Client: The target is Immunity protein 50 from Chitinophaga, possibly just one domain of it: MNFNFNDHYWHDSVLENIFIDRSDPGNNDSIEIVIKWHEDNSVSRLVFKNVYLFKAVMNFGIIANESIDIAYIAPSDDNDLVDFYSKWKGAYDHISLNCYVIKTSSTGSEIKILAETVEEVHLQ

The starting design is a 66-residue minibinder: GIPVDPNNPLEIVQYLKKKSQDERLEFLAKYKGDFSKNVFSKVIMGLAEDEEALDKLAEVFYAPDQ

In silico complex, binder last:
């Protein structure tokens, strides 16, 4: 099921887990994250499909929950997105990528994922 | 027919990595019609070892199928 990333209430939700499986490159390029939603304490797994770039900067020395400040799809002029399309000389111009961004407050984590889609699986 | 699964980018890249650059380009030109655009783009990404290789692979990508 498609997940409406920009229309979700992210503030104070907690990033609990990130899962990366690189055993089948090109055939299964997914990243999964687990979010505990602040609104109702429900837990979801978000599955980013057809990932082309994953960046994460996290500060494990800060002892706090990975409470999300803001998450959004970056504008189309994002440097990583532009650089990706430019690097491949138009070979990927037919693929519509989103640049998903998640930033935490107290821990100062920044996560960026270039992927085609994101889907949600409710865990509890 | 084509000696690889045309829906499996990893298999195609692994097969072509054993071939010369000229053999890779010939193969891709010959079997271009068997691949989706998405598979072809992933194969280019897996084979483009330098700028010259990328340029030649992109030429095959943009060439007419026939």
């Amino acid at each position: 099921m498609n997940f409406n990333f920009n229309d979700h209430y992210w503030h104070d939700s907690v990033l609990e887990n990130i899962f990366i499986d690189r055993s089948d490159p090109g055939n299964n390029d997914s990243i999964e994250i687990v979010i505990k939603w602040h609104e109702d304490n429900s837990v979801s797994r978000l599955v980013f499909k057809n990932v082309y770039l994953f960046k994460a900067v996290m500060n494990f020395g800060i002892i706090a929950n990975e409470s999300i400040d803001i998450a959004y799809i970056a504008p189309s002029d994002d440097n990583d997105l532009v650089d990706f399309y430019s690097k491949w000389k138009g070979a990927y111009d037919h693929i519509s990528l989103n640049c998903y961004v998640i930033k935490t407050s107290s821990t100062g984590s920044e996560i960026k994922i270039l992927a085609e889609t994101v889907e949600e699986v409710h865990l509890q | 027919g084509i000696p690889v699964d045309p829906n499996n980018p990893l298999e195609i890249v692994q097969y072509l990595k054993k071939k010369s650059q000229d053999e890779r380009l010939e193969f891709l030109a010959k079997y271009k019609g068997d691949f989706s655009k998405n598979v072809f783009s992933k194969v280019i990404m897996g084979l483009a070892e330098d700028e010259e290789a990328l340029d030649k692979l992109a030429e095959v990508f943009y060439a007419p199928d026939q």

Where do they meet?

Consultant: The target offers a loop from S23 to D29, a patch around N50 and Y52, and a stretch from F84 to I95 that passes from helix into loop. The binder faces these mainly with helices 3 and 4, where its M45 lies against target Y52, F84, W88 and Y92. All structures and outcomes here are computed predictions, not measurements. Each round is compared with the working design, the best so far.

Client: What happens with L54E and F61Y?

Consultant: Predicted binding is weaker. Binder L54 rests against target W88 and K89, and F61 against target A91, both from helix 4. Making these nonpolar contacts more polar may be costly, but the mutant cannot be placed reliably, and neither change can be singled out.

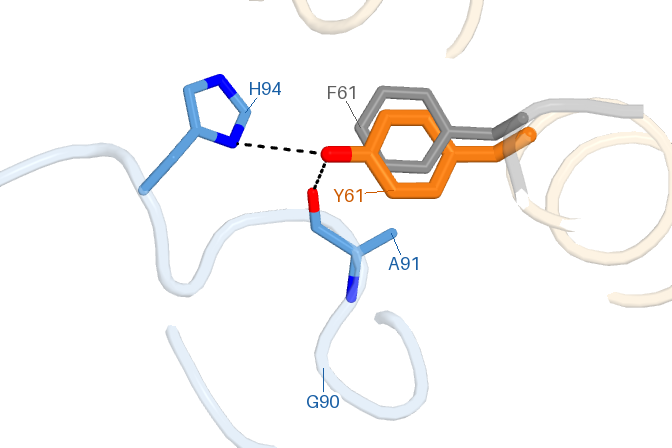
Binder mutation F61Y near target G90, A91 and H94, with the old side chain gray, the new one orange and target residues blue. These views use one predicted model apiece and draw its polar contacts as dashes; a bond that most other predictions lack is treated as absent in the text.

Client: And N38Q with D55A?

Consultant: The calculation disfavors the pair. On helix 3, N38 hydrogen-bonds to target H94 and touches I95, while D55 forms a salt bridge with target K89. Glutamine lengthens the first side chain and alanine removes the second's charge. Either could matter, since the mutant's position is uncertain.

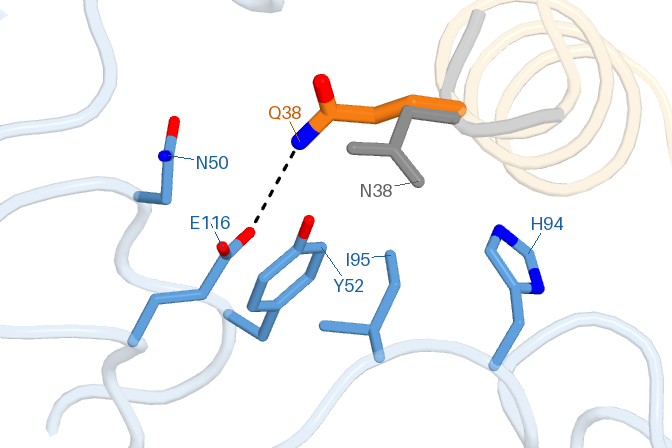
Binder mutation N38Q beside target N50, Y52, H94, I95 and E116.

Client: How about N38W?

Consultant: Predicted binding is about the same, so N38 stays. Tryptophan gives up the bond to target H94 but keeps touching I95, reaches N50 and hydrogen-bonds to E116. The gains and losses may simply balance.

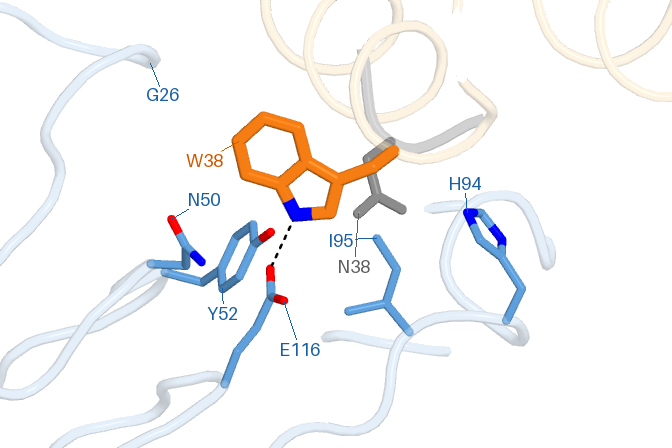
Binder mutation N38W beside target G26, N50, Y52, H94, I95 and E116.

Client: What about L10F and L54Q?

Consultant: They are disfavored, with no dependable model of the complex. L10, on helix 1, only grazes target D24, P25 and N27. Both polar replacements of L54 have now accompanied a decline, hinting that target W88 prefers a nonpolar neighbor, though each came with another mutation.

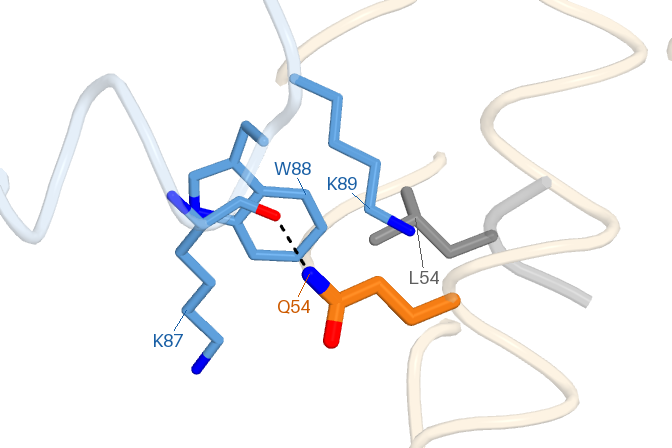
Binder mutation L54Q beside target K87, W88 and K89.

Client: What does A58L do?

Consultant: It strengthens predicted binding and enters the working design. The alanine on helix 4 makes no consistent contact, whereas leucine reaches target K89. Lysine has a long hydrocarbon stem beneath its charged tip, which leucine plausibly helps bury. Binder L10 also settles against target D24.

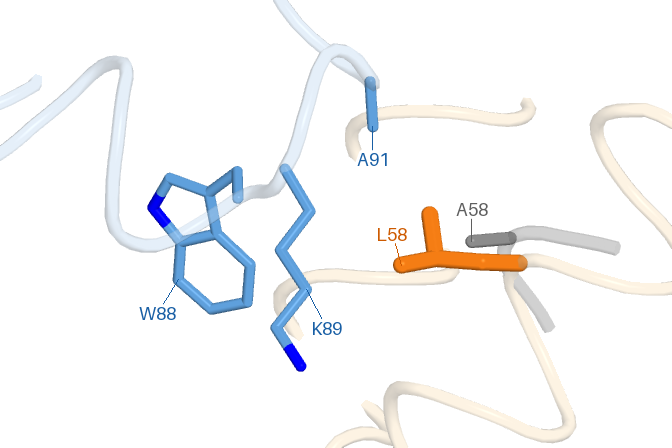
Binder mutation A58L beside target W88, K89 and A91.

Client: And N8M with K42L?

Consultant: Predicted binding weakens. In the binder's opening loop, methionine still touches target N27 but loses the asparagine's hydrogen bond. On helix 3, leucine keeps the backbone bond to target Y92 but loses the lysine's hydrogen bond and packing with G26. Polar side chains may suit this loop better, though the two effects cannot be separated.

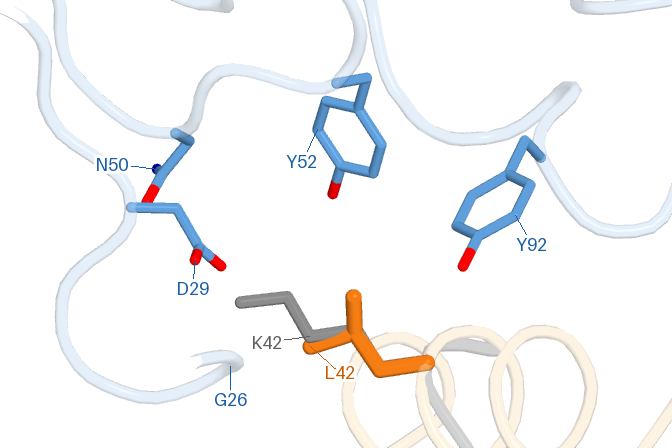
Binder mutation K42L beside target G26, D29, N50, Y52 and Y92.

Client: How does F61V fare?

Consultant: The calculation strongly disfavors it. Valine appears too short to reach target A91 as the phenylalanine ring does, and neighboring binder Y62 loses its hydrogen bond to the A91 backbone. Being nonpolar is apparently not enough here.

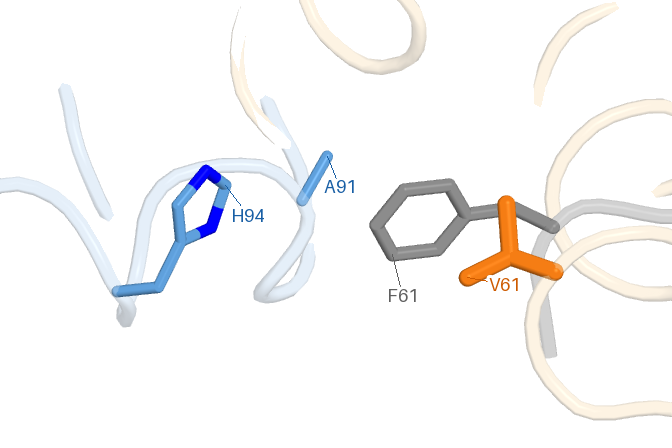
Binder mutation F61V beside target A91 and H94.

Client: What about P9Q and L10K?

Consultant: Predicted binding is weaker. Glutamine bonds to the backbone of target G26, which proline only brushed, and lysine trades packing on target D24 and P25 for a salt bridge with D24 and contact with N27. However, binder N8 loses its bond to target N27, and binder K42 leaves target G26. The new contacts may not repay those losses.

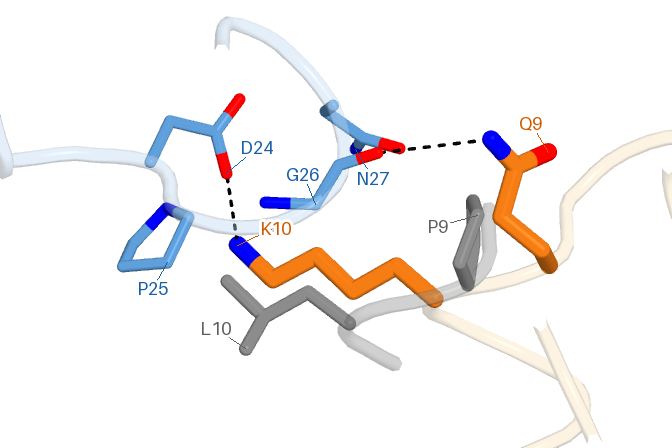
Binder mutations L10K and P9Q beside target D24, P25, G26 and N27.

Client: And E51W?

Consultant: It is disfavored. E51, on helix 4, forms a salt bridge with target K89. Tryptophan can lie against that lysine but cannot balance its charge, a likely reason for the decline. Binder L10 also loses touch with target D24 and P25.

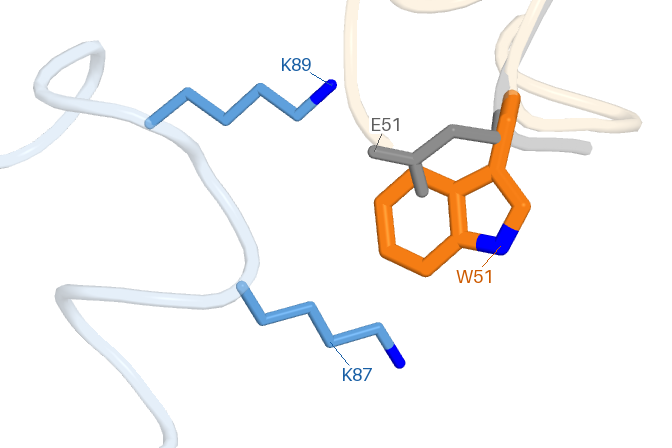
Binder mutation E51W beside target K87 and K89.

Client: What comes of N8S with L10R?

Consultant: Predicted binding is stronger, and both are carried forward. Serine preserves the hydrogen bond to target N27. Arginine packs against target D24 and P25 as leucine did, adding a salt bridge with D24, a hydrogen bond to the S23 backbone, and one from its own backbone to N27. Binder S41 and K42 also gain bonds to target H94 and N50, respectively. The credit belongs to the pair.

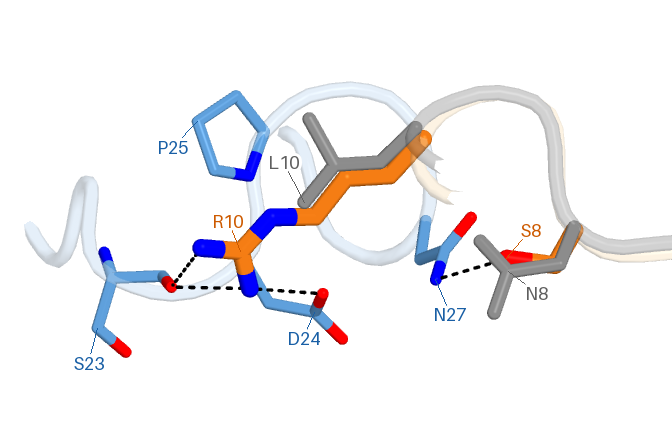
Binder mutations L10R and N8S beside target S23, D24, P25 and N27.

Client: How about N38D and L58Y?

Consultant: The calculation disfavors them heavily. Aspartate puts a charge where N38 meets target H94 and I95, and tyrosine puts a large ring where L58 meets target K89. The binder has no trustworthy placement, so new contacts cannot be read.

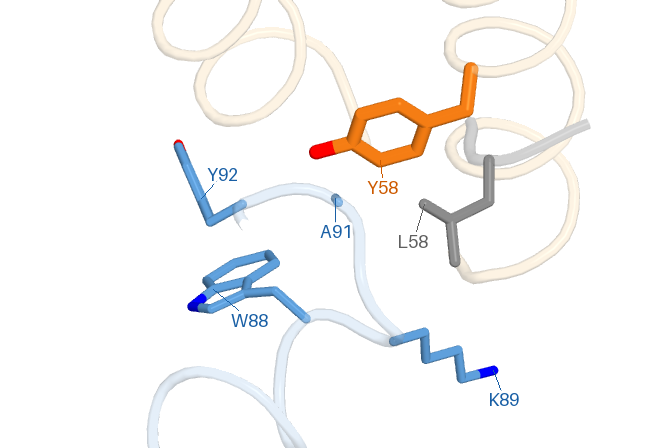
Binder mutation L58Y beside target W88, K89, A91 and Y92.

Client: And L58Y alone?

Consultant: Predicted binding is much weaker, so this mutation is harmful even without N38D. Tyrosine extends beyond leucine's contact, touching target K89, G90 and A91 and bonding to the backbone from W88 to G90. Meanwhile binder Y62 loses its bond to the K89 backbone. The ring may compete with Y62, making leucine the better size, but the contacts do not fully explain so large a drop.

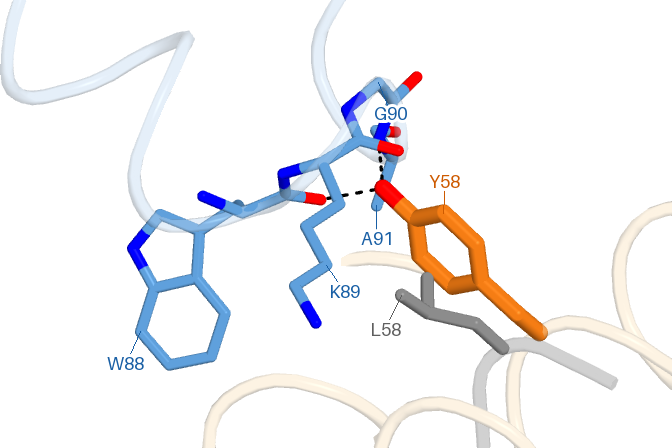
Binder mutation L58Y beside target W88, K89, G90 and A91.

Client: What does S41W do?

Consultant: It is strongly disfavored. This small helix 3 residue hydrogen-bonds to target H94, to the A91 backbone and, through its own backbone, to Y92. Tryptophan replaces those bonds with packing against target W88, A91, H94 and I95. Binder K37 and N38 also lose hold of target H94, suggesting that the bulk displaces them.

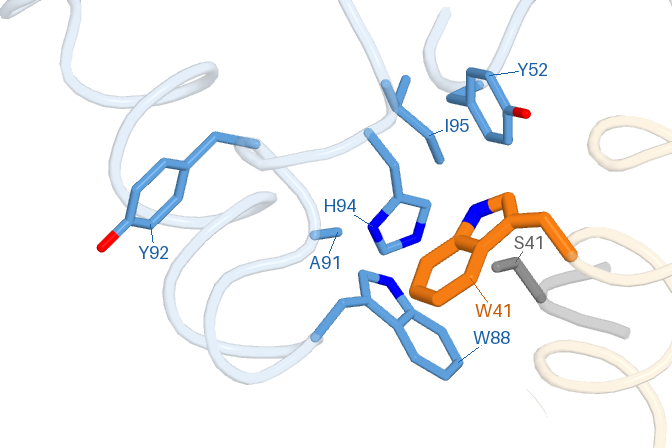
Binder mutation S41W beside target Y52, W88, A91, Y92, H94 and I95.

Client: And P9L with Y62F?

Consultant: Predicted binding falls sharply. Phenylalanine touches target G90 but lacks the hydroxyl with which Y62 bonds to the target backbone from K89 to A91. Leucine gives up proline's contact with target G26, while binder S8 and R10 lose their hydrogen bonds to target N27 and S23, respectively. Either region could be responsible.

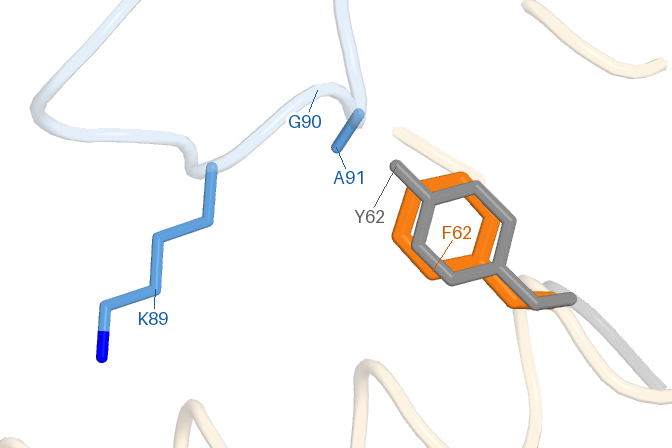
Binder mutation Y62F beside target K89, G90 and A91.

Client: What about A48S?

Consultant: The calculation is essentially indifferent, and A48 stays. In the loop after helix 3, alanine skims target W88. Serine makes firmer contact but forms no hydrogen bond to the target, so its hydroxyl seems to add little.

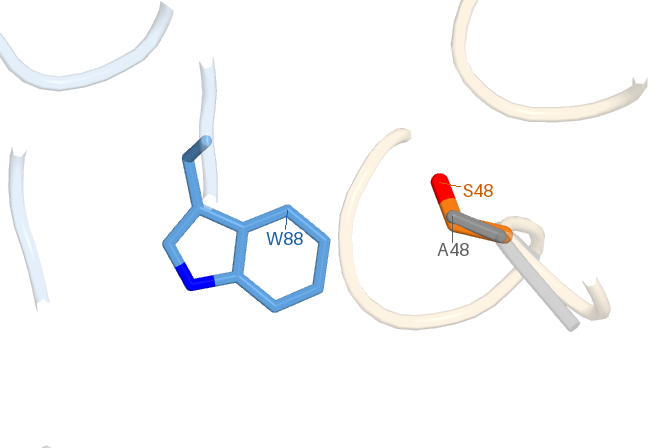
Binder mutation A48S beside target W88.

Client: How do V43I and F61W fare?

Consultant: They are favored, and both join the working design. Tryptophan keeps phenylalanine's contact with target A91 and extends to H94. Binder A48 also settles against target W88, although Y62 retains only its bond to the target's K89 backbone. The broader ring is a plausible cause, consistent with the decline for F61V. Position 43 makes no lasting target contact as either residue, but could contribute from within helix 3.

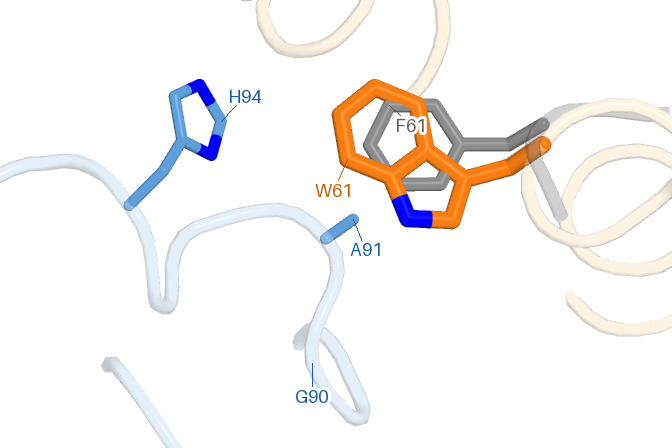
Binder mutation F61W beside target G90, A91 and H94.

Client: And E51M with Y62H?

Consultant: Predicted binding is far weaker. Methionine loses the salt bridge and hardly reaches target K89, while the shorter histidine loses tyrosine's bond to the K89 backbone. That lysine is released at both its tip and its backbone, and either loss may matter.

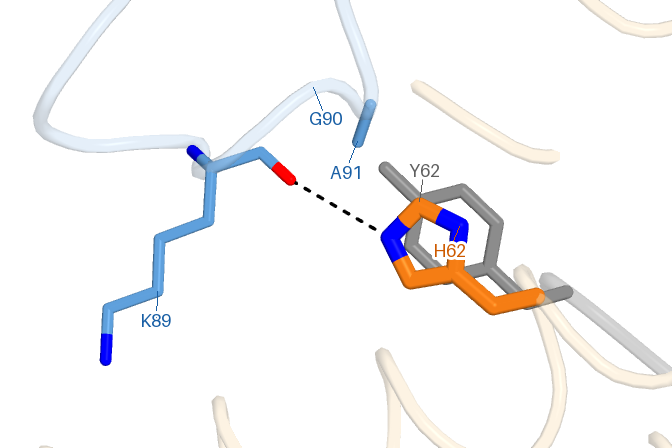
Binder mutation Y62H beside target K89, G90 and A91.

Client: What happens with I44M?

Consultant: The calculation disfavors it by a wide margin. I44, on helix 3, only grazes target W88 and A91, and methionine packs more closely on A91. The contacts do not explain the drop. Perhaps the branched isoleucine supports the binder's own fold.

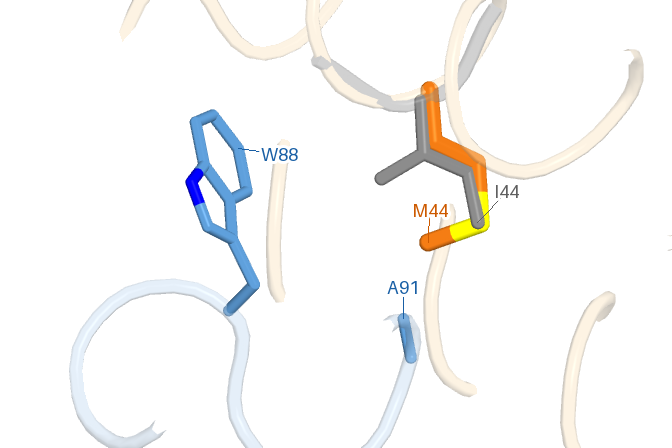
Binder mutation I44M beside target W88 and A91.

Client: And R10N?

Consultant: Predicted binding hardly changes, so R10 stays. Asparagine replaces the salt bridge to target D24 with a hydrogen bond and loses the bond to S23, while keeping the P25 contact and the backbone bond to N27. A positive charge therefore seems unnecessary here.

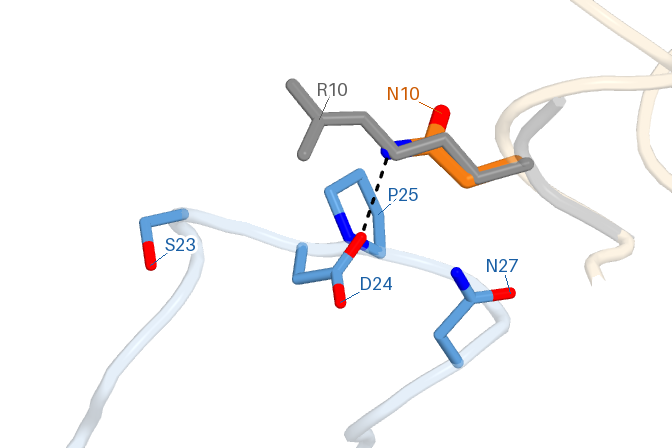
Binder mutation R10N beside target S23, D24, P25 and N27.

Client: Which design is best overall?

Consultant: The one carrying N8S, L10R, V43I, A58L and F61W. Its predicted binding is far stronger than the starting design's, and its interface is modelled with confidence: GIPVDPNSPREIVQYLKKKSQDERLEFLAKYKGDFSKNVFSKIIMGLAEDEEALDKLLEVWYAPDQ

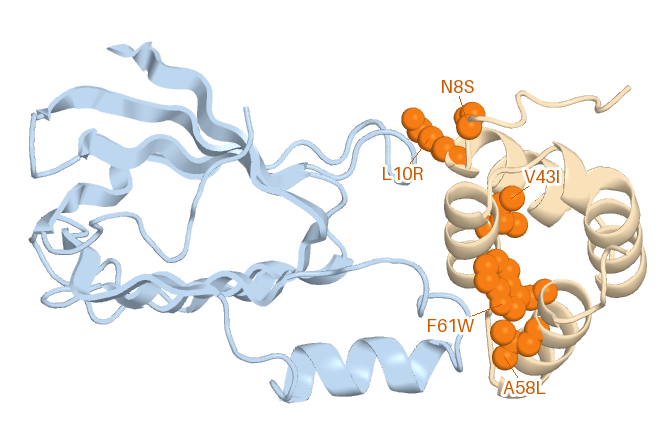
The final complex, with the target pale blue, the binder pale orange and side chains that differ from the start as orange spheres.

Client: So what does this target want from a binder?

Consultant: The predictions favor surrounding target K89, with an acidic residue at binder position 51 and a medium-sized nonpolar leucine at 58. Binder L54, D55 and Y62 add packing, another salt bridge and a hydrogen bond to the lysine's backbone. They look worth keeping, though they were changed only in pairs.

Near target A91 and H94, the calculation favors a large aromatic at binder position 61 and a small hydrogen-bonding serine at 41, with isoleucine retained at 44. Binder M45 covers the target's aromatic cluster, but was never varied. Along the target loop from S23 to N27, the favored arrangement has hydrogen-bonding side chains at binder positions 8, 10 and 42, with proline at 9. Arginine and asparagine do about equally well at 10, and positions 38 and 48 also allow some variation.

The predictions argue against bulky rings at binder positions 41, 51 and 58, a short side chain at 61, and methionine at 44. Extra contacts alone are a poor guide, especially when they come at the expense of a neighbor's hydrogen bonds.